# Designing a minibinder for an actinomycete HTH hxlR-type protein

The site on this target, an HTH hxlR-type domain-containing protein from Actinomycetes, posed a mixed chemical problem. Its helices presented aliphatic and aromatic side chains alongside charged and polar ones, so a binder had to cover nonpolar surface without stranding the polar groups nearby.

Target sequence: MTDPAARFDPVCPSGIAPIRIGDKWTAMVISLLAQEPMRYSTIRAQIGPVTAKVLTTALRDLERDGFVARTEHPGPPRSVHYALTELGRTLLPAIALAVRWAHDHLGAMLDAQEAYDREHARQGRVDLR

Starting design, a 93-residue helical minibinder: SSRELLKEMAYFNSIFDMNQVLDKIKNENEEAYKILKKILKIAMSDDAGSEESIKELEKLFEEFLKILEKMGREDLKEDFEIAKDLLKLGLSQ

Structure prediction before any mutation:
Amino acid sequence: MTDPAARFDPVCPSGIAPIRIGDKWTAMVISLLAQEPMRYSTIRAQIGPVTAKVLTTALRDLERDGFVARTEHPGPPRSVHYALTELGRTLLPAIALAVRWAHDHLGAMLDAQEAYDREHARQGRVDLR
Amino acid sequence: SSRELLKEMAYFNSIFDMNQVLDKIKNENEEAYKILKKILKIAMSDDAGSEESIKELEKLFEEFLKILEKMGREDLKEDFEIAKDLLKLGLSQ
């Protein structure tokens, strides 16, 4: 049976879109590289708490998706730089919008969460006052 | 600027990460819950970056990490360390 829909998950193709890069490290790498191309060690130093394994994975995923270009420069010493592609730069407005939303609305979201938890805690669980 | 965007992302990611830790402990330890709630309240206040707020946060970070250690929750301790460092990045000048 050759069902194209079964071989081609509609979520999977559209899931390559920015929504699937909701990992905080991936978005932070994109934001950092908006400033300038950088070497791996510079990216890691500036993001700080990221581990080498996590950063390497994020950079490979971004390169695979066409958002980041990895460029090797021959010579002594040989160097590698990562830079946003034109496609990668199209993510910056979406990231900025998400940050704006958090600035404007995160407090209200957390208040709603607390109110929900307080109401449901009254049904027999820990009083967190 | 792109540097400010990175700091804002670090800040909000720290709040989201701490809230995830809060959710995991809310029914496990009342003292831990209250301390993390206080951390979040200070971190989200208008003067979070002030010298006074940073000093209080550092004290609360130490208290919270000690409680997580007593709970045997090394997984949450690691998660919180990352969130703490992201908060410091987000509040840095």
């Amino acid at each position: 049976m050759t069902d194209p829909a079964a071989r081609f998950d509609p979520v999977c193709p559209s899931g390559i879109a920015p929504i699937r890069i909701g990992d905080k490290w991936t978005a932070m790498v994109i934001s950092l590289l908006a400033q300038e191309p950088m070497r791996y060690s510079t990216i890691r130093a500036q993001i700080g708490p990221v581990t080498a394994k996590v950063l390497t994975t994020a950079l490979r995923d971004l390169e695979r998706d066409g958002f980041v270009a990895r460029t090797e420069h021959p010579g002594p010493p040989r160097s590698v730089h990562y830079a946003l592609t034109e496609l990668g730069r199209t993510l910056l407005p979406a990231i900025a919008l998400a940050v704006r939303w958090a600035h404007d609305h995160l407090g209200a979201m957390l208040d709603a969460q607390e109110a929900y938890d307080r109401e449901h805690a009254r049904q027999g669980r820990v009083d967190l006052r | 600027s792109s540097r400010e965007l990175l700091k804002e992302m670090a800040y909000f990611n720290s709040i989201f990460d701490m809230n995830q830790v809060l959710d995991k402990i809310k029914n496990e330890n009342e003292e831990a819950y209250k301390i993390l709630k206080k951390i979040l309240k200070i971190a989200m206040s208008d003067d979070a970056g002030s010298e006074e707020s940073i000093k209080e946060l550092e004290k609360l970070f130490e208290e919270f990490l000690k409680i997580l250690e007593k709970m045997g929750r090394e997984d949450l301790k690691e998660d919180f360390e990352i969130a703490k460092d992201l908060l410091k990045l987000g509040l840095s000048q």

All structures and binding effects described here were computed, and none was measured. Each step applied mutations to the running best and compared the variant with it. Mutated residues always belong to the binder, and the residues they contact belong to the target.

Step 1. Ile15→Met, Lys26→Tyr and Leu86→Ile replaced a contact with Leu106, a salt bridge to Asp117 and packing against Lys24, Trp25, Met28 and Pro49, respectively. The variant was predicted to bind less tightly than the starting design. Met15 and Ile86 kept the same partners, but Tyr26 merely rested against Asp117 and the binder shifted. The lost charge pair or the branching of Ile86 may have unsettled the fit.

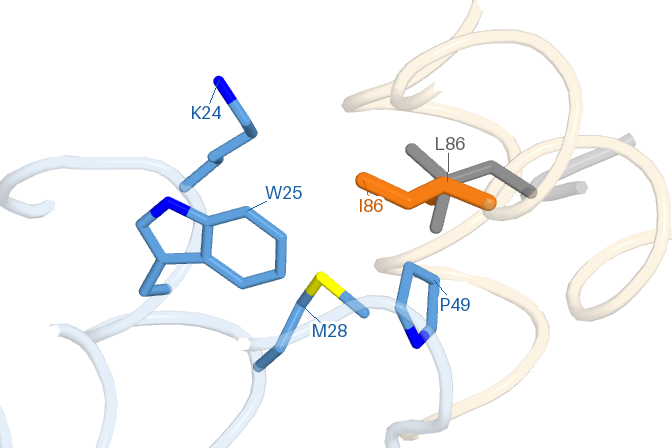
Leu86→Ile beside Lys24, Trp25, Met28 and Pro49, with the old side chain gray, the new one orange and target residues blue. In every panel, a dashed line is a polar contact in that particular model; some don't hold up in repeat predictions, and the text doesn't count them.

Step 2. Ser2→Asn, Asn13→Glu and Ile15→Tyr altered helix 1 residues that touched Gln35, Lys24 and Leu106, respectively. Together they made a poorer predicted binder than the running best. Glu13 gained a salt bridge to Arg20 and Tyr15 reached Met109, but binder Met9 left Ala27 and Met28. Disturbed packing along the helix may have outweighed the additions.

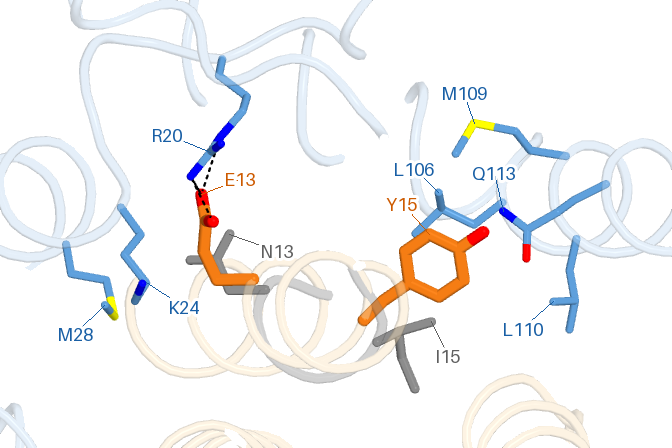
Ile15→Tyr and Asn13→Glu with target Arg20, Lys24, Leu106 and Met109.

Step 3. Phe12→Tyr changed a ring lying on Val99, Ala102, His103 and Leu106, and Leu89→Lys changed a residue that only grazed Met28, Gln46 and Ile47. Predicted binding was enhanced. Tyr12 kept all four partners, while Lys89 hydrogen-bonded to the Gln46 backbone. A long polar side chain plausibly suited this edge better than an underused leucine, though neither mutation was tested alone. Both were carried forward.

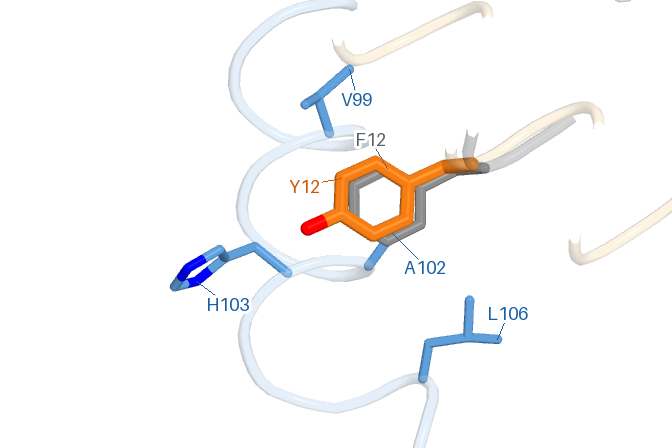
Phe12→Tyr with target Val99, Ala102, His103 and Leu106.

Step 4. Asp17→Gln and Lys37→Gln removed the charges that paired with Lys24 and Glu114, and Ile82→Phe enlarged a residue on Trp25 and Pro49. The swaps left a weaker binder in the prediction. Gln17 still touched Lys24, Gln37 hardly reached Glu114, and Phe82 added Lys24. Binder Lys41 took over the Glu114 salt bridge, so the ring's bulk or the lost Lys24 pairing seemed likelier causes.

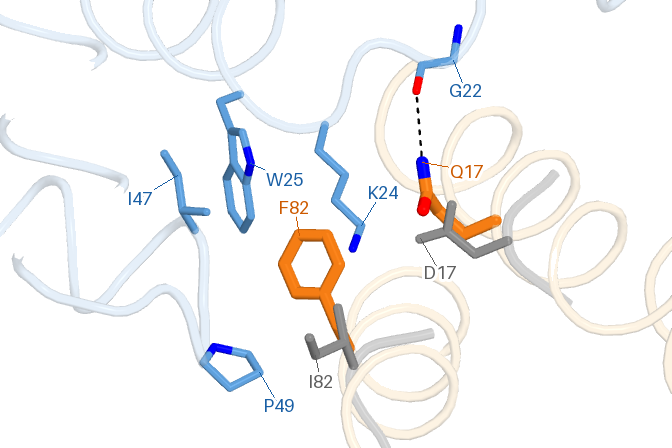
Ile82→Phe and Asp17→Gln with target Lys24, Trp25 and Pro49.

Step 5. Asp17→Asn and Lys37→His altered the same two salt bridges, and Lys89→Arg replaced the hydrogen-bond donor to Gln46. This variant's predicted binding was on par with that of the running best. Asn17 and His37 hydrogen-bonded to Lys24 and Glu114, while Arg89 only brushed the stretch from Ala45 to Pro49. New salt bridges from binder Lys41 to Asp111 and Glu114 may have compensated.

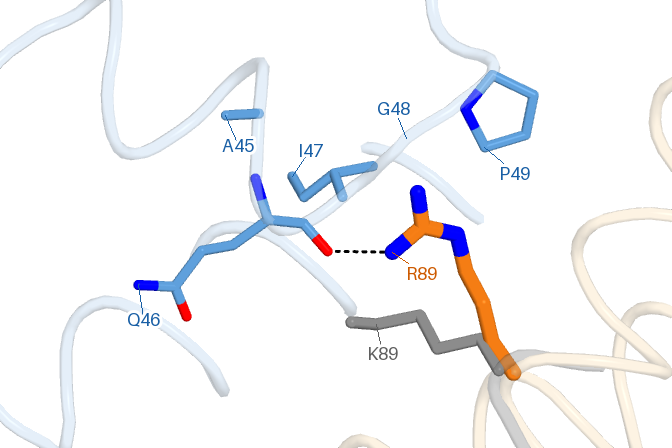
Lys89→Arg beside target Ala45 through Pro49.

Step 6. Leu6→Pro and Met9→Arg replaced nonpolar residues that covered Met28 and Leu32, and Ala27, Met28 and Ile95, respectively. The result was a large loss in predicted affinity, and the binder could not be placed reliably. Proline probably disrupted helix 1, and arginine would have pushed a charge into a nonpolar patch. Either could have sufficed.

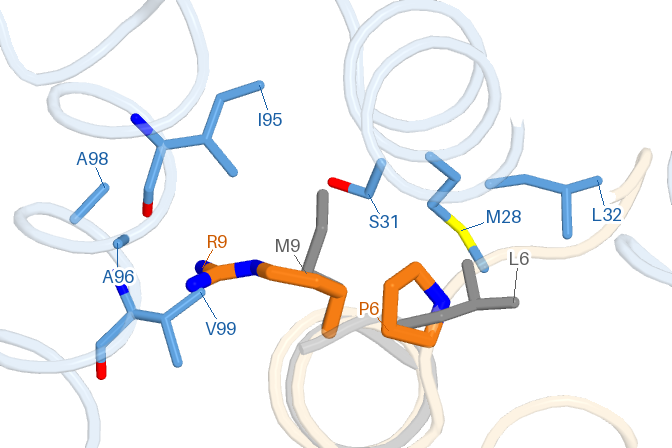
Met9→Arg and Leu6→Pro, with the variant laid onto the earlier design's pose, near target Met28, Leu32, Ile95 and Val99.

Step 7. Phe16→Tyr changed a ring with no persistent contact in the running best, and Asp85→Tyr changed a neighbor of Pro49. The modelled complex bound less tightly. Tyr16 reached Ile21 and Met109 and Tyr85 lay on Gly48 and Pro49, but binder Leu86 lost Pro49 and Leu6 lost Leu32. The ring at 85 may have displaced useful packing.

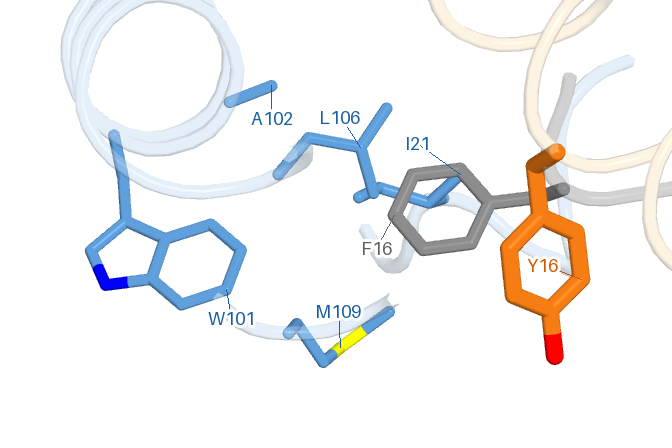
Phe16→Tyr with target Ile21, Trp101, Leu106 and Met109.

Step 8. Arg3→Glu reversed a charge that scarcely touched Gln35, and Ile82→Asp made the residue on Trp25 and Pro49 acidic. The pair gave a poorer predicted binder. Glu3 stayed peripheral, whereas Asp82 kept only Pro49. Uncovering the nonpolar face of Trp25 was the likelier cost.

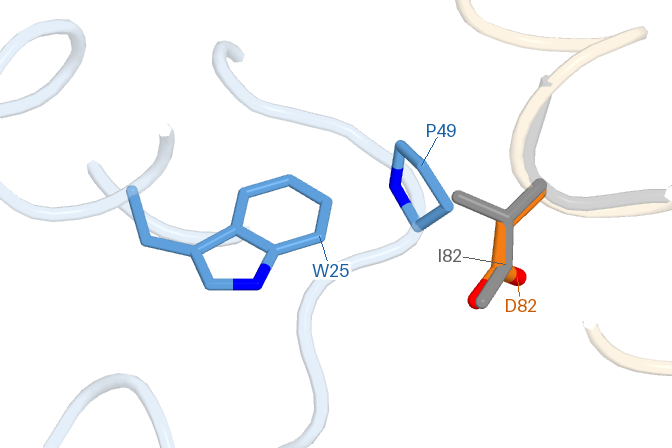
Ile82→Asp with target Trp25 and Pro49.

Step 9. Tyr12→Phe restored the original ring on Val99, Ala102, His103 and Leu106, Phe16→Trp enlarged a disengaged residue, and Leu86→Val shortened the one on Lys24, Trp25, Met28 and Pro49. Computed binding was diminished. Phe12 lost Leu106, Trp16 found Met109, and Val86 held none of its four partners steadily. Valine was probably too short to span them.

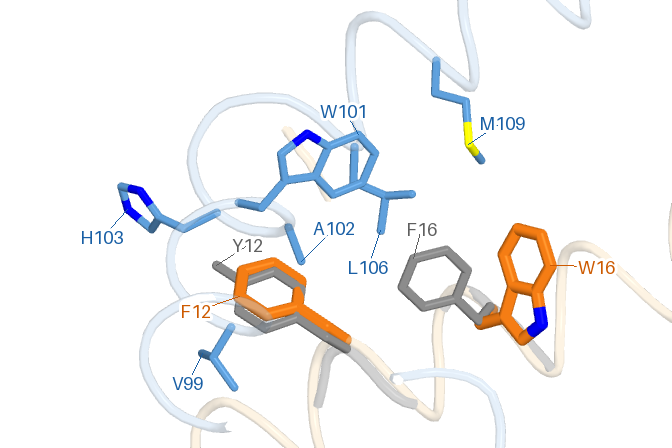
Tyr12→Phe and Phe16→Trp with target Val99, His103, Leu106 and Met109.

Step 10. Met9→Asn put a polar residue where Ala27, Met28 and Ile95 had been covered, and Lys37→Gln removed the charge facing Glu114. The swaps were predicted to leave an equally good binder. Asn9 hydrogen-bonded to Ser31 and Gln37 to Glu114, which also paired with binder Lys41. These polar contacts may have offset the lost packing.

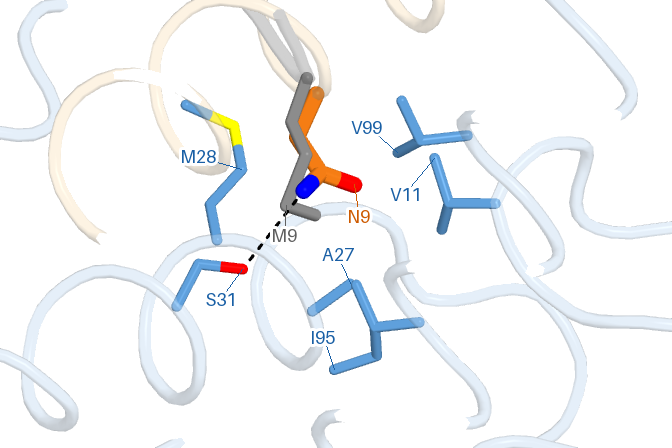
Met9→Asn with target Ala27, Met28, Ser31 and Ile95.

Step 11. Asp85→Pro and Lys89→Arg changed helix 4 residues that contacted Pro49 and the Gln46 backbone. Predicted binding was far weaker than that of the running best. Neither new residue kept a stable contact, and binder Ile82 lost Trp25. Since Arg89 had been tolerated in step 5, distortion of the helix by proline was the likelier explanation.

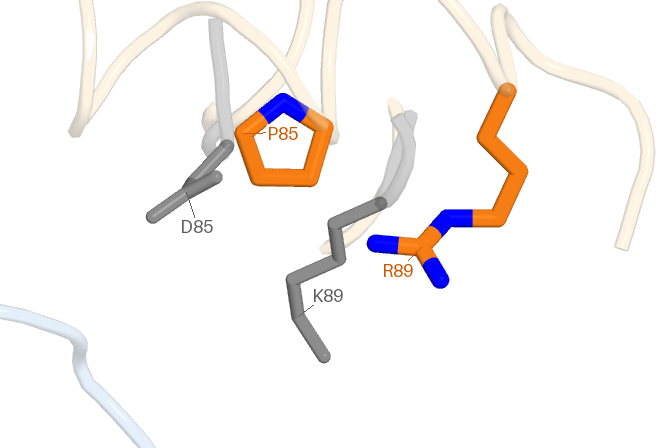
Lys89→Arg and Asp85→Pro, with the old binder laid onto the new pose and no target residue close enough to draw.

Step 12. Met9→Ala and Lys37→Ser trimmed the side chains on Ala27, Met28 and Ile95 and on Glu114. There was essentially no change in predicted affinity. Ala9 only skimmed Met28 and Val99, and Ser37 disengaged. However, binder Ala10 settled on Met28 and Asn13 bonded to the Lys24 backbone, suggesting that helix 1 made up the difference.

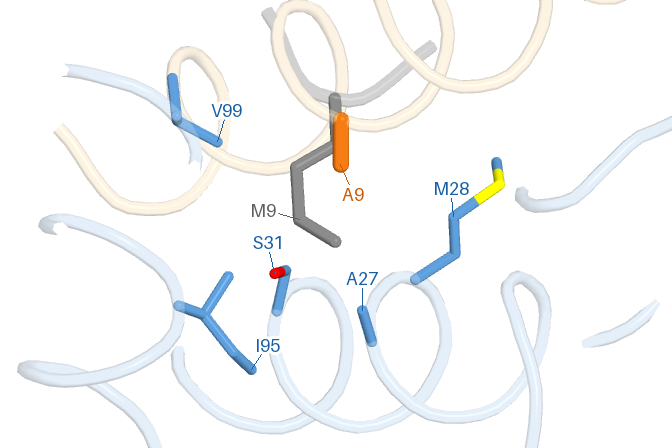
Met9→Ala with target Ala27, Met28, Ile95 and Val99.

Step 13. Ser2→Asp, Ala10→Trp and Ile82→Tyr changed residues lying on Ala34 and Gln35, just short of Met28, and on Trp25 and Pro49, respectively. The complex was predicted to bind less tightly. Asp2 kept its partners, Trp10 made only glancing contact, and Tyr82 added Lys24 and Gly48. Binder Asn13 and Leu86 both lost Lys24, so a ring at 82 may again have crowded its neighbors.

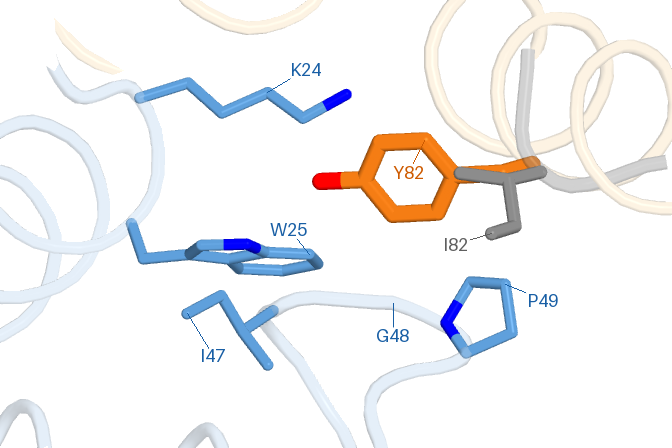
Ile82→Tyr with target Lys24, Trp25, Gly48 and Pro49.

Step 14. Ser2→Phe replaced the contact with Ala34 and Gln35, while Asp85→Met and Leu86→Ile altered the neighbor of Pro49 and the leucine on Lys24, Trp25, Met28 and Pro49. They made a much poorer predicted binder. The pose moved, Phe2 lay on Ala34 and Leu92, Met85 hardly reached Pro49, and Ile86 kept Pro49 alone. The shift echoed step 1, suggesting that β-branching at 86 fitted badly.

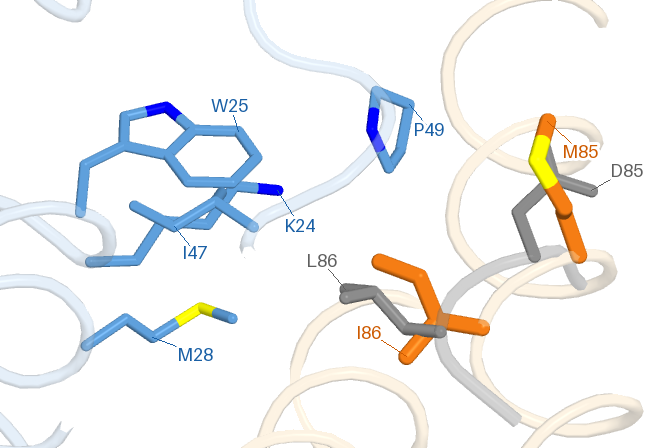
Leu86→Ile and Asp85→Met with target Lys24, Trp25, Met28 and Pro49.

Step 15. Ser2→Lys lengthened the residue on Ala34 and Gln35, and Phe16→Tyr added a hydroxyl to a ring lacking a regular partner. Predicted binding was preserved. Lys2 kept both contacts and Tyr16 touched Ser14. This tolerance pointed to Tyr85 as the more probable liability in step 7.

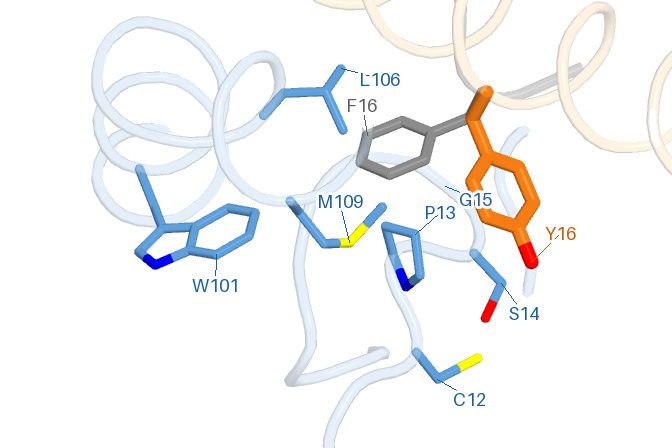
Phe16→Tyr with target Ser14, Trp101, Leu106 and Met109.

Step 16. Leu6→Phe, Lys37→Arg and Asp85→Glu enlarged residues that contacted Met28 and Leu32, Glu114, and Pro49, respectively. The swaps left a stronger binder in the prediction. Phe6 additionally reached Ser31, Gln46 and Ile47, while Glu85 stayed on Pro49. Arg37 lay along Gln113 and Glu114, bonded to the Leu110 backbone and formed a salt bridge with Asp117, which binder Tyr33 also hydrogen-bonded. Fuller packing and this polar network plausibly both helped. All three mutations were kept.

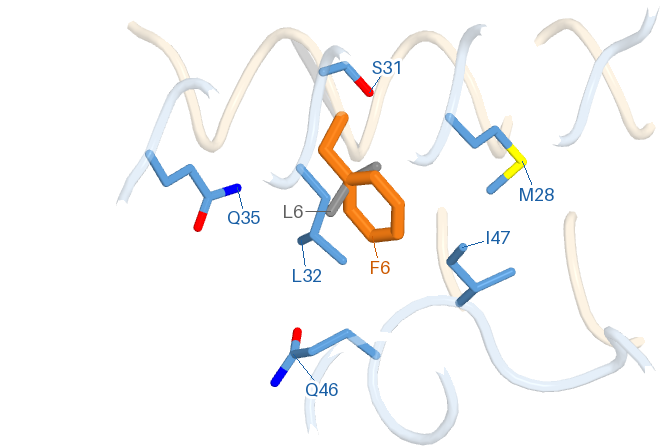
Leu6→Phe with target Met28, Ser31, Leu32, Gln46 and Ile47.

Step 17. Met9→Leu changed a residue now lying on Ala27, Ile95 and Val99, and Tyr11→Leu changed one with no lasting target contact. Predicted binding was stronger than that of the running best. Leu9 held those three partners and regained Met28, perhaps fitting beside binder Phe6 better than methionine had. Leu11 stayed off the target, so any contribution was presumably indirect. Both were carried forward.

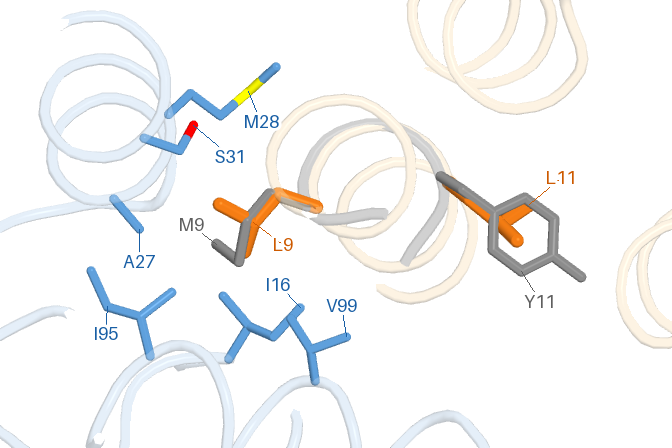
Met9→Leu and Tyr11→Leu with target Ala27, Met28, Ile95 and Val99.

Step 18. Ser2→Phe changed the residue on Ala34 and Gln35, Tyr12→Asn removed the ring on Val99, Ala102 and His103, and Arg37→Tyr replaced the link to Leu110, Gln113, Glu114 and Asp117. The result was a loss in predicted affinity. Phe2 added Leu92, but Asn12 made only faint contacts. Tyr37 touched Leu110 and Glu114 and bonded to Asp111, giving up Asp117. Lost aromatic packing at 12 and the dismantled arginine network were both plausible causes.

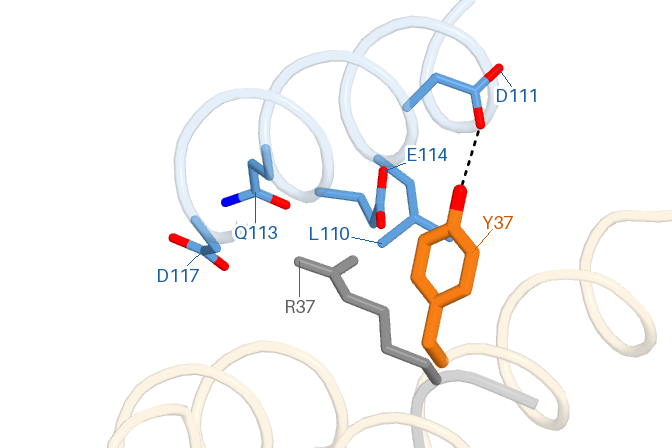
Arg37→Tyr with target Leu110, Asp111, Glu114 and Asp117.

Step 19. Ala10→Asp added a charge just short of Met28, and Lys89→Glu reversed the one that bonded to the Gln46 backbone and lay on Gln46 and Ile47. The modelled complex bound less tightly. Asp10 remained marginal and Glu89 disengaged, probably because a carboxylate cannot donate a hydrogen bond to a backbone carbonyl.

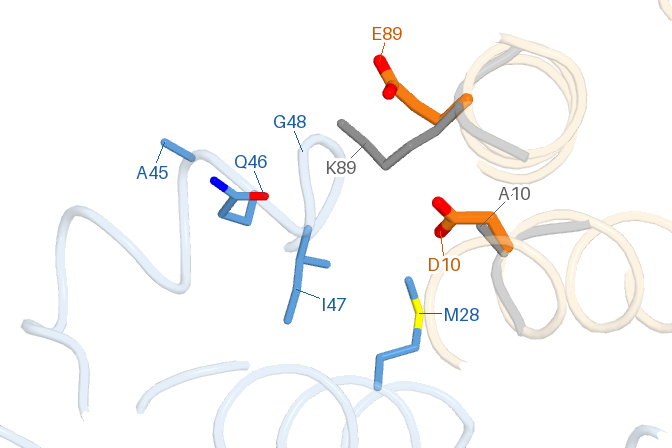
Lys89→Glu and Ala10→Asp with target Met28, Gln46 and Ile47.

The best design overall came from step 17 and carried Leu6→Phe, Met9→Leu, Tyr11→Leu, Phe12→Tyr, Lys37→Arg, Asp85→Glu and Leu89→Lys. It was predicted to bind far better than the start, with a confidently modelled interface.

Final design: SSRELFKELALYNSIFDMNQVLDKIKNENEEAYKILRKILKIAMSDDAGSEESIKELEKLFEEFLKILEKMGREDLKEDFEIAKELLKKGLSQ

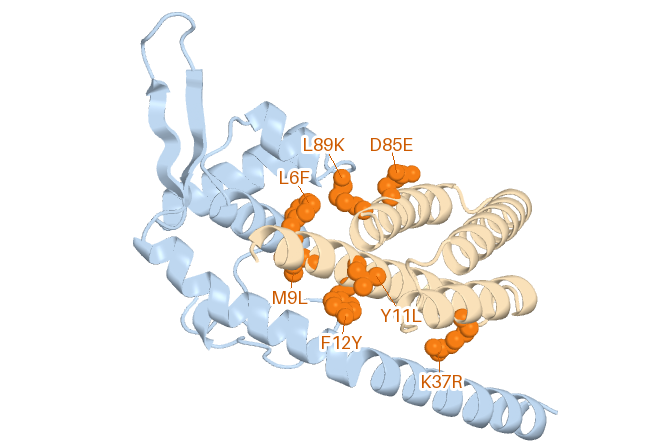
The whole final complex, with the target pale blue, the binder pale orange and side chains that differ from the start as orange spheres.

The predictions favored nonpolar packing bordered by long polar side chains, although mutations always came in groups and individual credit remained an inference. On binder helix 1, they favored Phe6 against target Met28, Leu32, Gln46 and Ile47, leucines at 5 and 9 against Ile95 and Val99, and an aromatic ring at 12 over Val99 to His103. Position 9 also tolerated small residues. On helix 4, they favored aliphatic Ile82 and Leu86 against target Trp25 and Pro49, and every variant that changed either fared worse.

At the edges, the predictions favored an acid at binder position 85, Lys89 donating to the target's Gln46 backbone, and a polar partner for target Lys24 at 17. They also favored Arg37, Lys41 and Tyr33 facing the target's acidic Asp111, Glu114 and Asp117, though several neutral residues had matched lysine at 37. They argued against proline in the contact helices, arginine at 9, rings at 82 or 85, β-branching at 86, and acids at 82 or 89.